# Tuning a minibinder against a retroviral-like aspartic protease

The target is a retroviral-like aspartic protease from the DPANN group.

Target sequence: MPITFRYKKINRPAPLEPIHAPAIPITLIGRKEKLDVIALVDSGADVSAISKDLADILGVDLAGKQEEVVGIGGKVPSVRTRIDASIRNAHERYTFTLNVMVVLDEKIEFGILLGRRDFFENFDVTFRENEEKIILKKVPPRHDAVMRI

Starting binder sequence: SEKPEELFKEVKEFIQEQRERFKDRPNMQRKLASQSYIANLIRNKPNSRYSFLYGPGISDDDIAEDESSDEEMIEALKYGNRLLDKLAKASQ

The predicted pose of the binder on its target:
């Protein structure tokens, strides 16, 4: 069964008007804490990303090699890590591992962006912009001997 | 209170009381942890886009749609959201 979420109204600092964005509730599971947060589903992002503030609260390991991620405004220093995540509604729950970049620039303070490499490999994503809804359909497991001819 | 530090203390005390009240409800613990995280963001970075991008982290609608929550949990989380709104206004 697909999971459908409404877009979220996101207020922005004046003079910017609010936007309605495809943000979804997601559980992030860290070593220190589990959090239910709102994550932006971003088909323009190659990889998923979390803020350093969120990574610190979750207790994720930041000891990995520092890399640079190209985003709007140029390169930002980051570290690869893994977090477990869960998405659900009343009837469905999906748990999966995200490989994420922790953005070390303290000025970037979004909770989490869900990118193509991990999230869109787990879900077929439909954006219904005029309805302001996002639909997630879990990609079924593949069984090469049975499922393929 | 109109003082951000007093409101921050009130928010954290309320959240901690609810964490104890609902200590055997993992769903509630995750949402209370989110409210605590948002309180920290508001206090530490009051003029950042975090103060308004996602509101209290989990919207009232998302709280109501989580079928693992009963009415007492929903009421407590909505009240926590109202305290976060007060803190955000006082911190501007």
């Amino acid at each position: 069964m697909p999971i459908t979420f409404r877009y979220k109204k996101i207020n922005r600092p004046a003079p910017l008007e609010p936007i309605h964005a495809p943000a979804i509730p997601i559980t992030l599971i860290g070593r220190k804490e589990k959090l239910d947060v709102i994550a932006l589903v971003d088909s323009g992002a190659d990889v998923s990303a979390i803020s350093k503030d969120l990574a610190d609260i979750l207790g994720v390991d930041l000891a990995g090699k520092q890399e640079e991620v190209v985003g709007i405004g140029g390169k930002v220093p980051s570290v690869r890590t893994r977090i477990d995540a869960s998405i659900r509604n009343a009837h469905e729950r999906y748990t999966f591992t995200l490989n994420v970049m922790v953005v070390l620039d303290e000025k970037i303070e979004f909770g989490i962006l869900l990118g193509r490499r991990d999230f869109f490999e787990n879900f077929d994503v439909t954006f219904r912009e005029n309805e302001e809804k996002i639909i997630l359909k879990k990609v079924p497991p593949r069984h090469d001997a049975v499922m393929r001819i | 209170s109109e003082k951000p530090e007093e409101l921050f203390k009130e928010v954290k005390e309320f959240i901690q009381e609810q964490r104890e009240r609902f200590k055997d409800r993992p769903n509630m613990q995750r949402k209370l942890a989110s409210q605590s995280y948002i309180a920290n963001l508001i206090r530490n970075k009051p003029n950042s886009r975090y103060s308004f991008l996602y509101g209290p982290g989990i919207s009232d609608d998302d709280i109501a749609e989580d079928e693992s929550s009963d009415e007492e949990m929903i009421e407590a989380l909505k009240y926590g959201n109202r305290l976060l709104d007060k803190l955000a206004k006082a911190s501007q």

All structures here are predicted, and every statement about binding is computed from them rather than measured.

## 1. K31M and R49P

Together, the binder substitutions K31M and R49P are predicted to be neutral. Methionine at 31, in helix 2, gives up a salt bridge with target D36 but also removes a positive charge near target R88, so the effects may cancel. Proline at loop position 49 loses the contact with target P13. The starting sequence remains the working design.

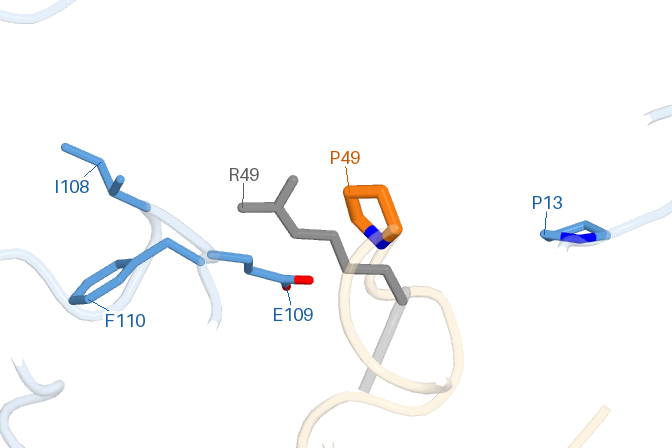
R49P with the old side chain in gray, the new one in orange, and target P13, I108, E109 and F110 in blue. Throughout, dashed lines are the polar contacts of just the one model drawn; only those that persist from model to model count as bonds in the text.

## 2. R30Y and Y37F

A candidate with R30Y and Y37F, both in helix 2, is predicted to bind worse. Binder Y30 gains a hydrogen bond to target R88 but lacks arginine's salt bridge and backbone hydrogen bond with target D36. Binder F37 still rests against target L54 and I57 but no longer reaches D53. Either loss could matter, and neither substitution is kept.

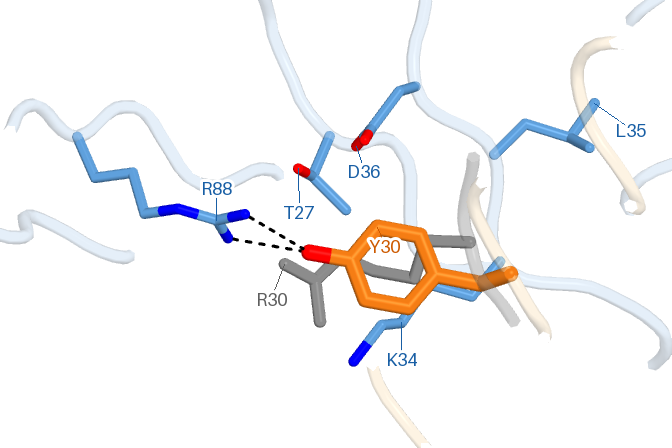
R30Y beside target T27, K34, L35, D36 and R88.

## 3. R19M and S48V

Combining R19M in helix 1 with S48V in a loop is predicted to impair binding. Each removes a polar interaction with a glutamate: methionine cannot form the salt bridge to target E33, and valine lies against target E109 without serine's hydrogen bond. Their separate costs are unknown, and both are dropped.

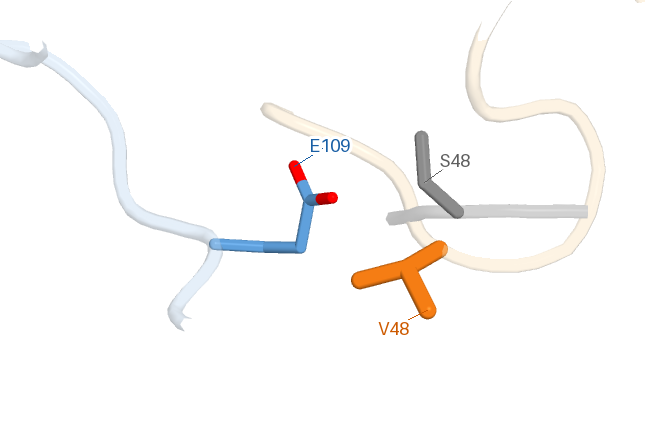
S48V beside target E109.

## 4. A33F

On its own, A33F in helix 2 is predicted to be deleterious. Alanine touches target E33, while the larger ring also reaches target L35 and I57. However, binder R19 loses its salt bridge to target E33, and binder Y37 leaves target D53. The added bulk may disturb its neighbors more than it helps, so alanine stays.

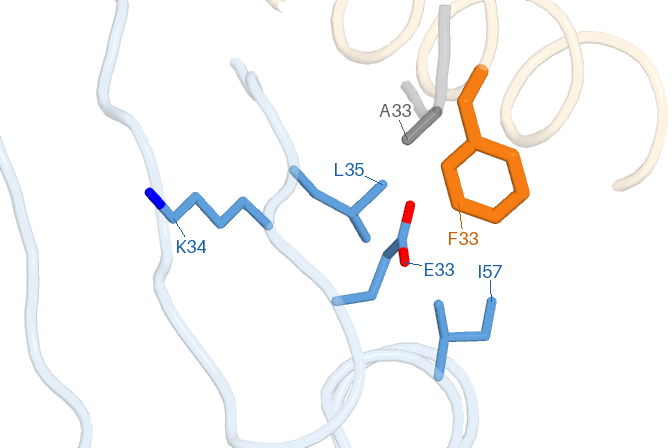
A33F with target E33, K34, L35 and I57.

## 5. K31A and D62E

With K31A in helix 2 and D62E in helix 4, the candidate is predicted to bind far worse. In the working design, K31 forms a salt bridge with target D36, and D62 forms one with target K8. Alanine removes the first charge, and glutamate extends the reach of the second. The candidate cannot be placed reliably on the target, so its contacts offer no explanation. It is set aside.

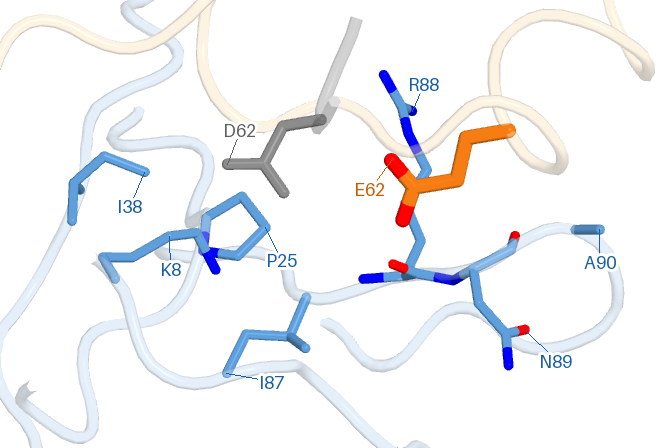
D62E, laid onto the earlier design's pose, near target K8, P25, I38 and R88.

## 6. Y37S and L53W

The pair Y37S and L53W is predicted to impair binding. In helix 3, tryptophan extends leucine's contact with target F110 to L54 and G111, and hydrogen-bonds to the F110 backbone. Serine at 37, however, abandons the target D53, L54 and I57 patch that tyrosine covers. The binder shifts and loses its R19 salt bridge. These losses may outweigh the new packing, and the working design is unchanged.

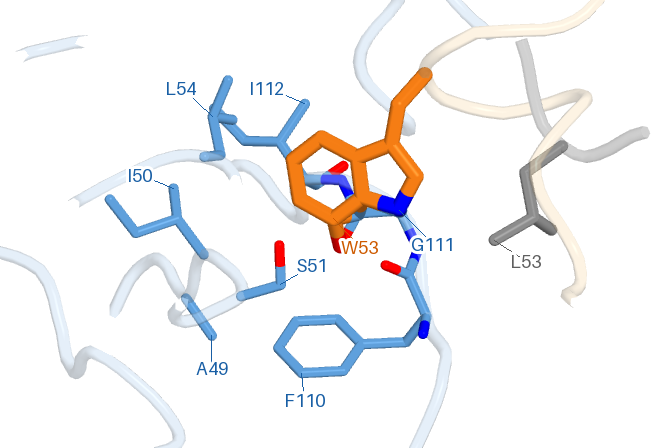
L53W, with the old binder laid onto the new pose, among target L54, F110, G111 and I112.

## 7. S48A

The loop substitution S48A is predicted to improve binding. Serine's hydrogen bond to target E109 disappears, and alanine makes no lasting contact of its own. Elsewhere, binder Y37, K45 and L53 gain contacts with target L35, E106 and E109, respectively. A small side chain free of that hydrogen bond may let its neighbors settle more favorably. This candidate becomes the working design.

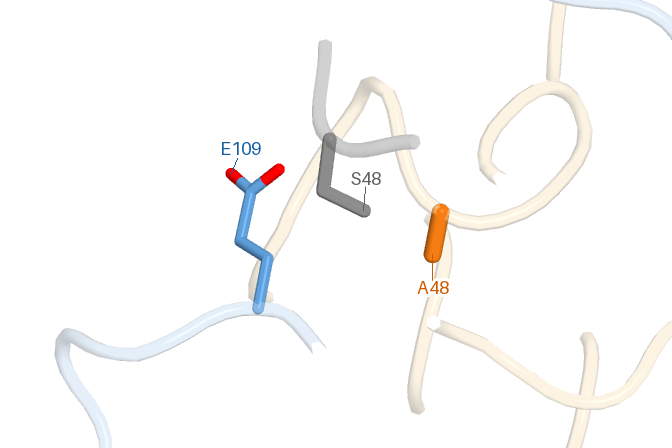
S48A beside target E109.

## 8. A33D and Y50Q

Introducing A33D and Y50Q is predicted to be deleterious. Glutamine at loop position 50 lies against target R12 and P13, where tyrosine only grazes P13. Aspartate at 33, though, puts a negative charge beside target E33, a plausible source of repulsion. The binder moves, losing the R19 salt bridge and the backbone hydrogen bond from R30 to target D36. Neither substitution is carried forward.

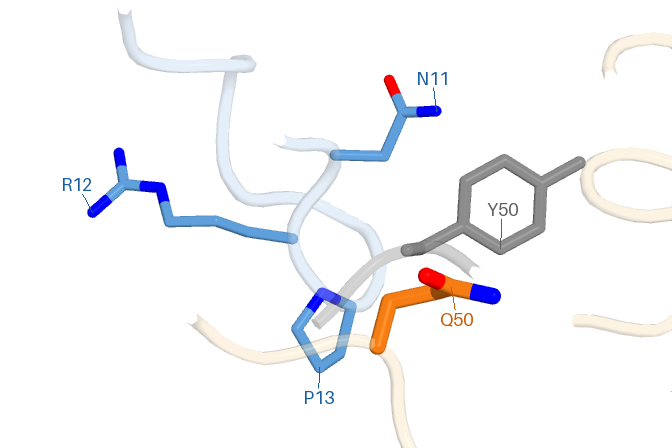
Y50Q with target N11, R12 and P13.

## 9. A33R

The A33R candidate is predicted to bind worse. Arginine adds a salt bridge with target E33, but binder R19 loses its own bridge to that residue, the pose changes, and binder R30 loses its backbone bond to target D36. Aromatic, acidic and basic replacements all coincide with loss of the R19 bridge, suggesting that small size matters more here than charge. A33 is retained.

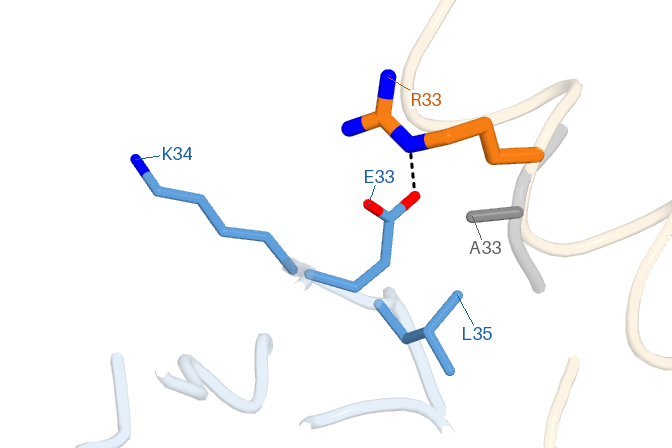
A33R beside target E33, K34 and L35.

## 10. F52N and E65R

Together, F52N and E65R are predicted to impair binding severely. In helix 3, phenylalanine sits against hydrophobic target I10 and L40, whereas the smaller, polar asparagine only brushes target I10 and G111. In helix 4, the charge reversal at 65 replaces a salt bridge to target R6 with a like-charge pairing. Both changes look unfavorable, and both are discarded.

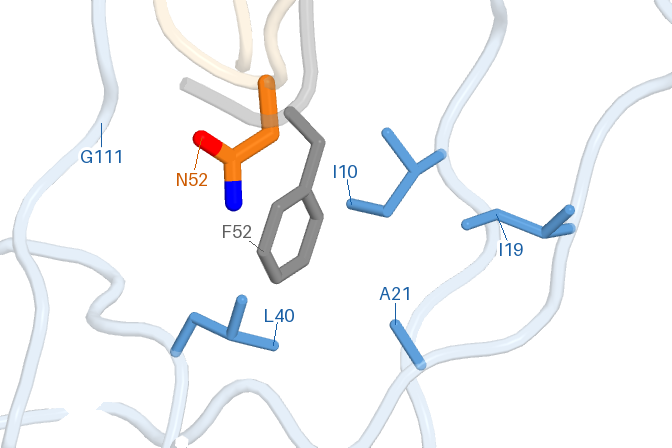
F52N among target I10, I19, A21, L40 and G111.

## 11. Q29K and K45R

A candidate carrying Q29K in helix 2 and K45R in a loop is predicted to bind far worse. Position 29 loses a faint contact with target E33. Arginine at 45 keeps the hydrogen bond to the target E106 backbone and adds a salt bridge with target D53. The trouble may lie farther away: the binder shifts, breaking the R19 bridge and the R30 backbone bond. The working design stays as it is.

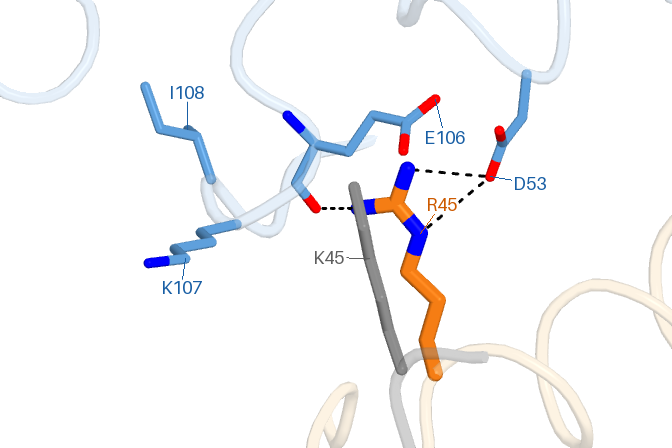
K45R with target D53, E106, K107 and I108.

## 12. Y50E and P56M

Pairing Y50E with P56M is predicted to be beneficial. Binder E50 makes a backbone hydrogen bond with target R12, replacing tyrosine's glancing contact with target P13. In helix 3, methionine only skims target I38, whereas proline rests on both I10 and I38. The new bond may help, as may freeing the backbone from proline's ring, but neither effect is isolated. Both substitutions enter the working design.

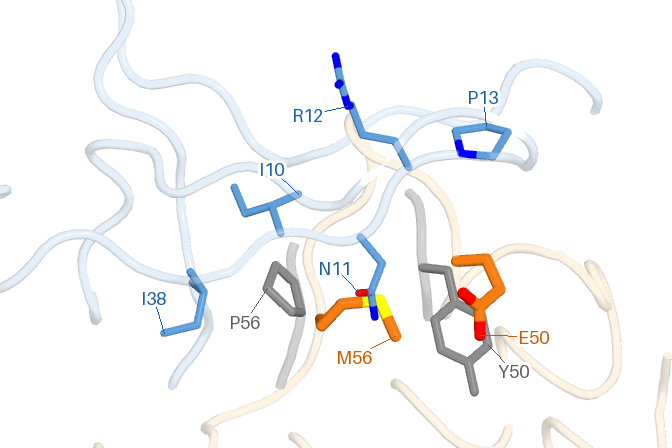
P56M and Y50E with target I10, N11, R12, P13 and I38.

## 13. K45Q and E65R

The combination of K45Q and E65R is predicted to be strongly deleterious. Glutamine preserves the hydrogen bond to the target E106 backbone but loses the salt bridge that lysine now makes with target D53. Binder E65 has no stable contact in this working design, yet arginine there again brings positive charge near target R6. Lost attraction and added repulsion could both contribute, and the pair is dropped.

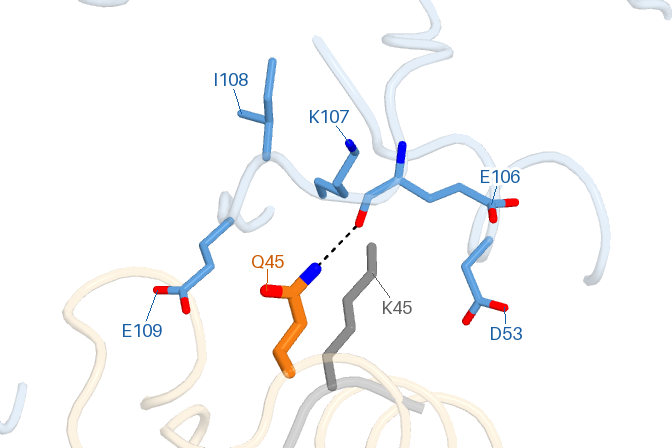
K45Q near target D53, E106 and E109.

## 14. G57L and I58L

The adjacent loop substitutions G57L and I58L are predicted to improve binding. Their own contacts hardly change: position 57 still grazes target I38, and position 58 still covers target D36, V37 and I38. Nearby, binder M56 gains contacts with target V37 and L54, while binder Y37 leaves target L35. The benefit may come indirectly from better seating of the methionine. Both leucines are carried forward.

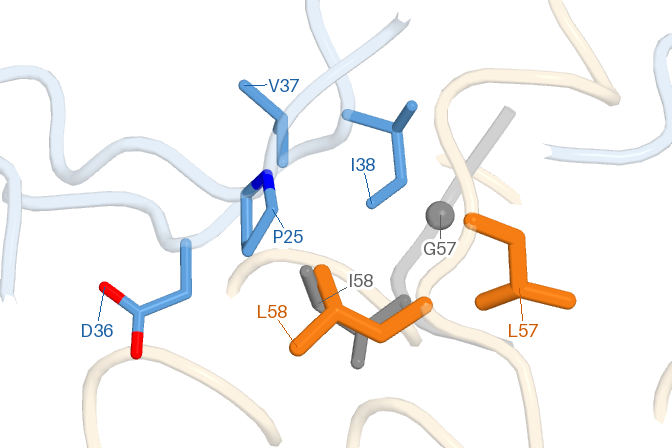
I58L and G57L beside target P25, D36, V37 and I38.

## 15. A33D and M56P

With A33D and the reversion M56P, the candidate is predicted to bind far worse. No trustworthy pose emerges, so any explanation rests on earlier structures. Binder M56 contacts target V37, L54 and G111 and shares a backbone hydrogen bond with target I38. Proline, which lacks an amide hydrogen, may disrupt that arrangement, while aspartate may again repel target E33. Neither is adopted.

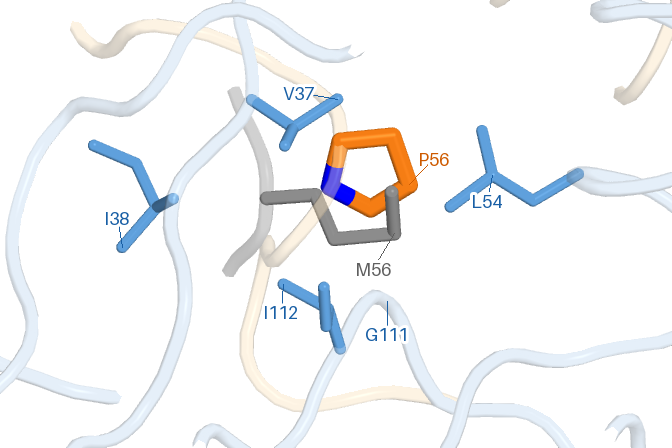
M56P with target V37, I38, L54, G111 and I112.

## 16. R30Y and M56A

Making R30Y alongside M56A is predicted to impair binding greatly. Tyrosine hydrogen-bonds to target K34 but again forfeits the salt bridge and backbone bond with target D36. Alanine keeps the backbone bond to target I38 but is too short to reproduce methionine's contacts with target V37, L54 and G111. Either loss could account for the drop, and the working design keeps R30 and M56.

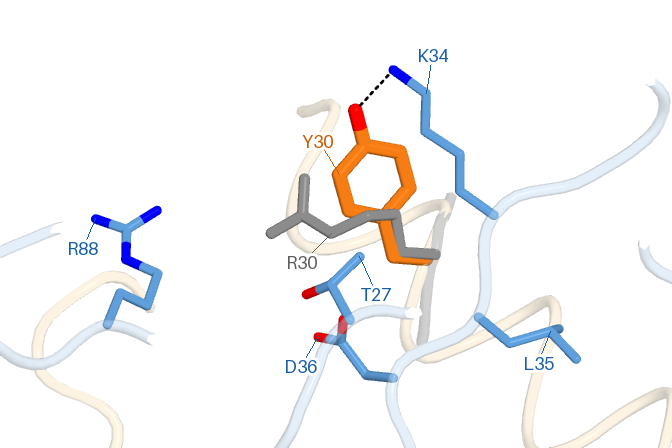
R30Y among target T27, K34, L35, D36 and R88.

## 17. M28A and S68E

The substitutions M28A and S68E are together predicted to be beneficial. Position 28, in helix 2, has no persistent target contact before or after. At loop position 68, glutamate forms salt bridges with target R88 and R93, which serine does not engage. Binder M56 also trades target V37 for I112. Charge complementarity is the most visible explanation, though M28A may contribute. Both substitutions are kept.

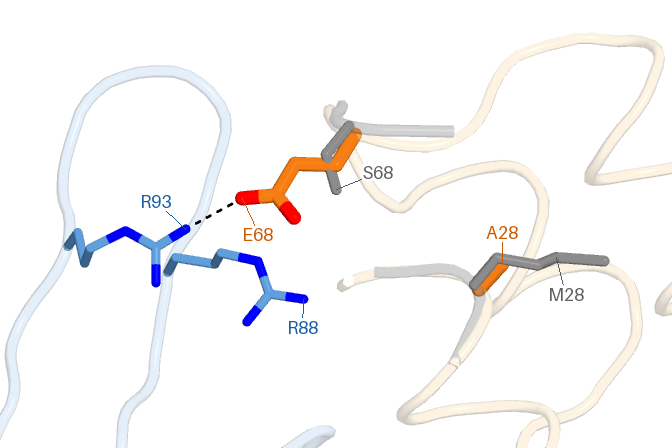
S68E and M28A, with target R88 and R93.

## The resulting design

Candidate 17 is the best overall and is predicted to bind far better than the starting design. It carries M28A, S48A, Y50E, P56M, G57L, I58L and S68E.

Final sequence: SEKPEELFKEVKEFIQEQRERFKDRPNAQRKLASQSYIANLIRNKPNARESFLYGMLLSDDDIAEDEESDEEMIEALKYGNRLLDKLAKASQ

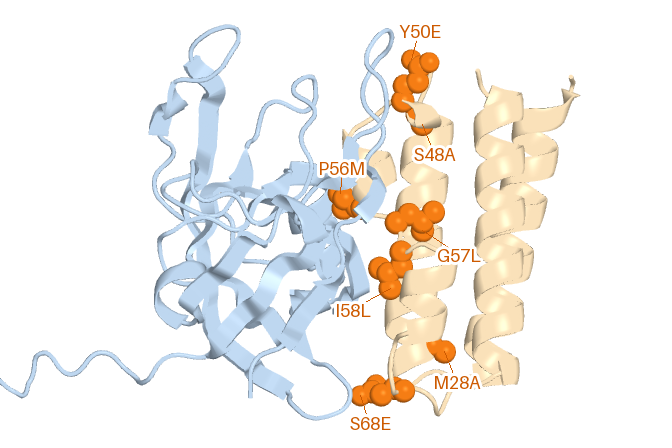
The whole final complex, with the target in pale blue, the binder in pale orange, and side chains that differ from the start as orange spheres.

## What this target wants from a binder

The predictions favor charges matched to each part of the target. Basic binder residues serve its acidic sites, with R19 at target E33, and R30 and K31 at target D36. Acidic binder residues serve its basic sites, with D62 at target K8, D66 at target R88, and E68 at target R88 and R93.

They also favor substantial aromatic or aliphatic side chains over the hydrophobic patches: binder Y37 on target L54 and I57, binder F52 and L53 around target F110, binder M56 on target G111 and I112, and binder L58 along target V37 and I38. Backbone hydrogen bonds from binder R30 and M56 tie the design to target D36 and I38.

Alanine is favored at binder positions 33 and 48. The predictions argue against bulk or charge at 33 and, on evidence from paired substitutions only, against arginine at 65, replacing R30 or K45, and shrinking Y37, F52 or M56. A new local contact tends not to pay off when it displaces the binder's existing hold on target E33 and D36.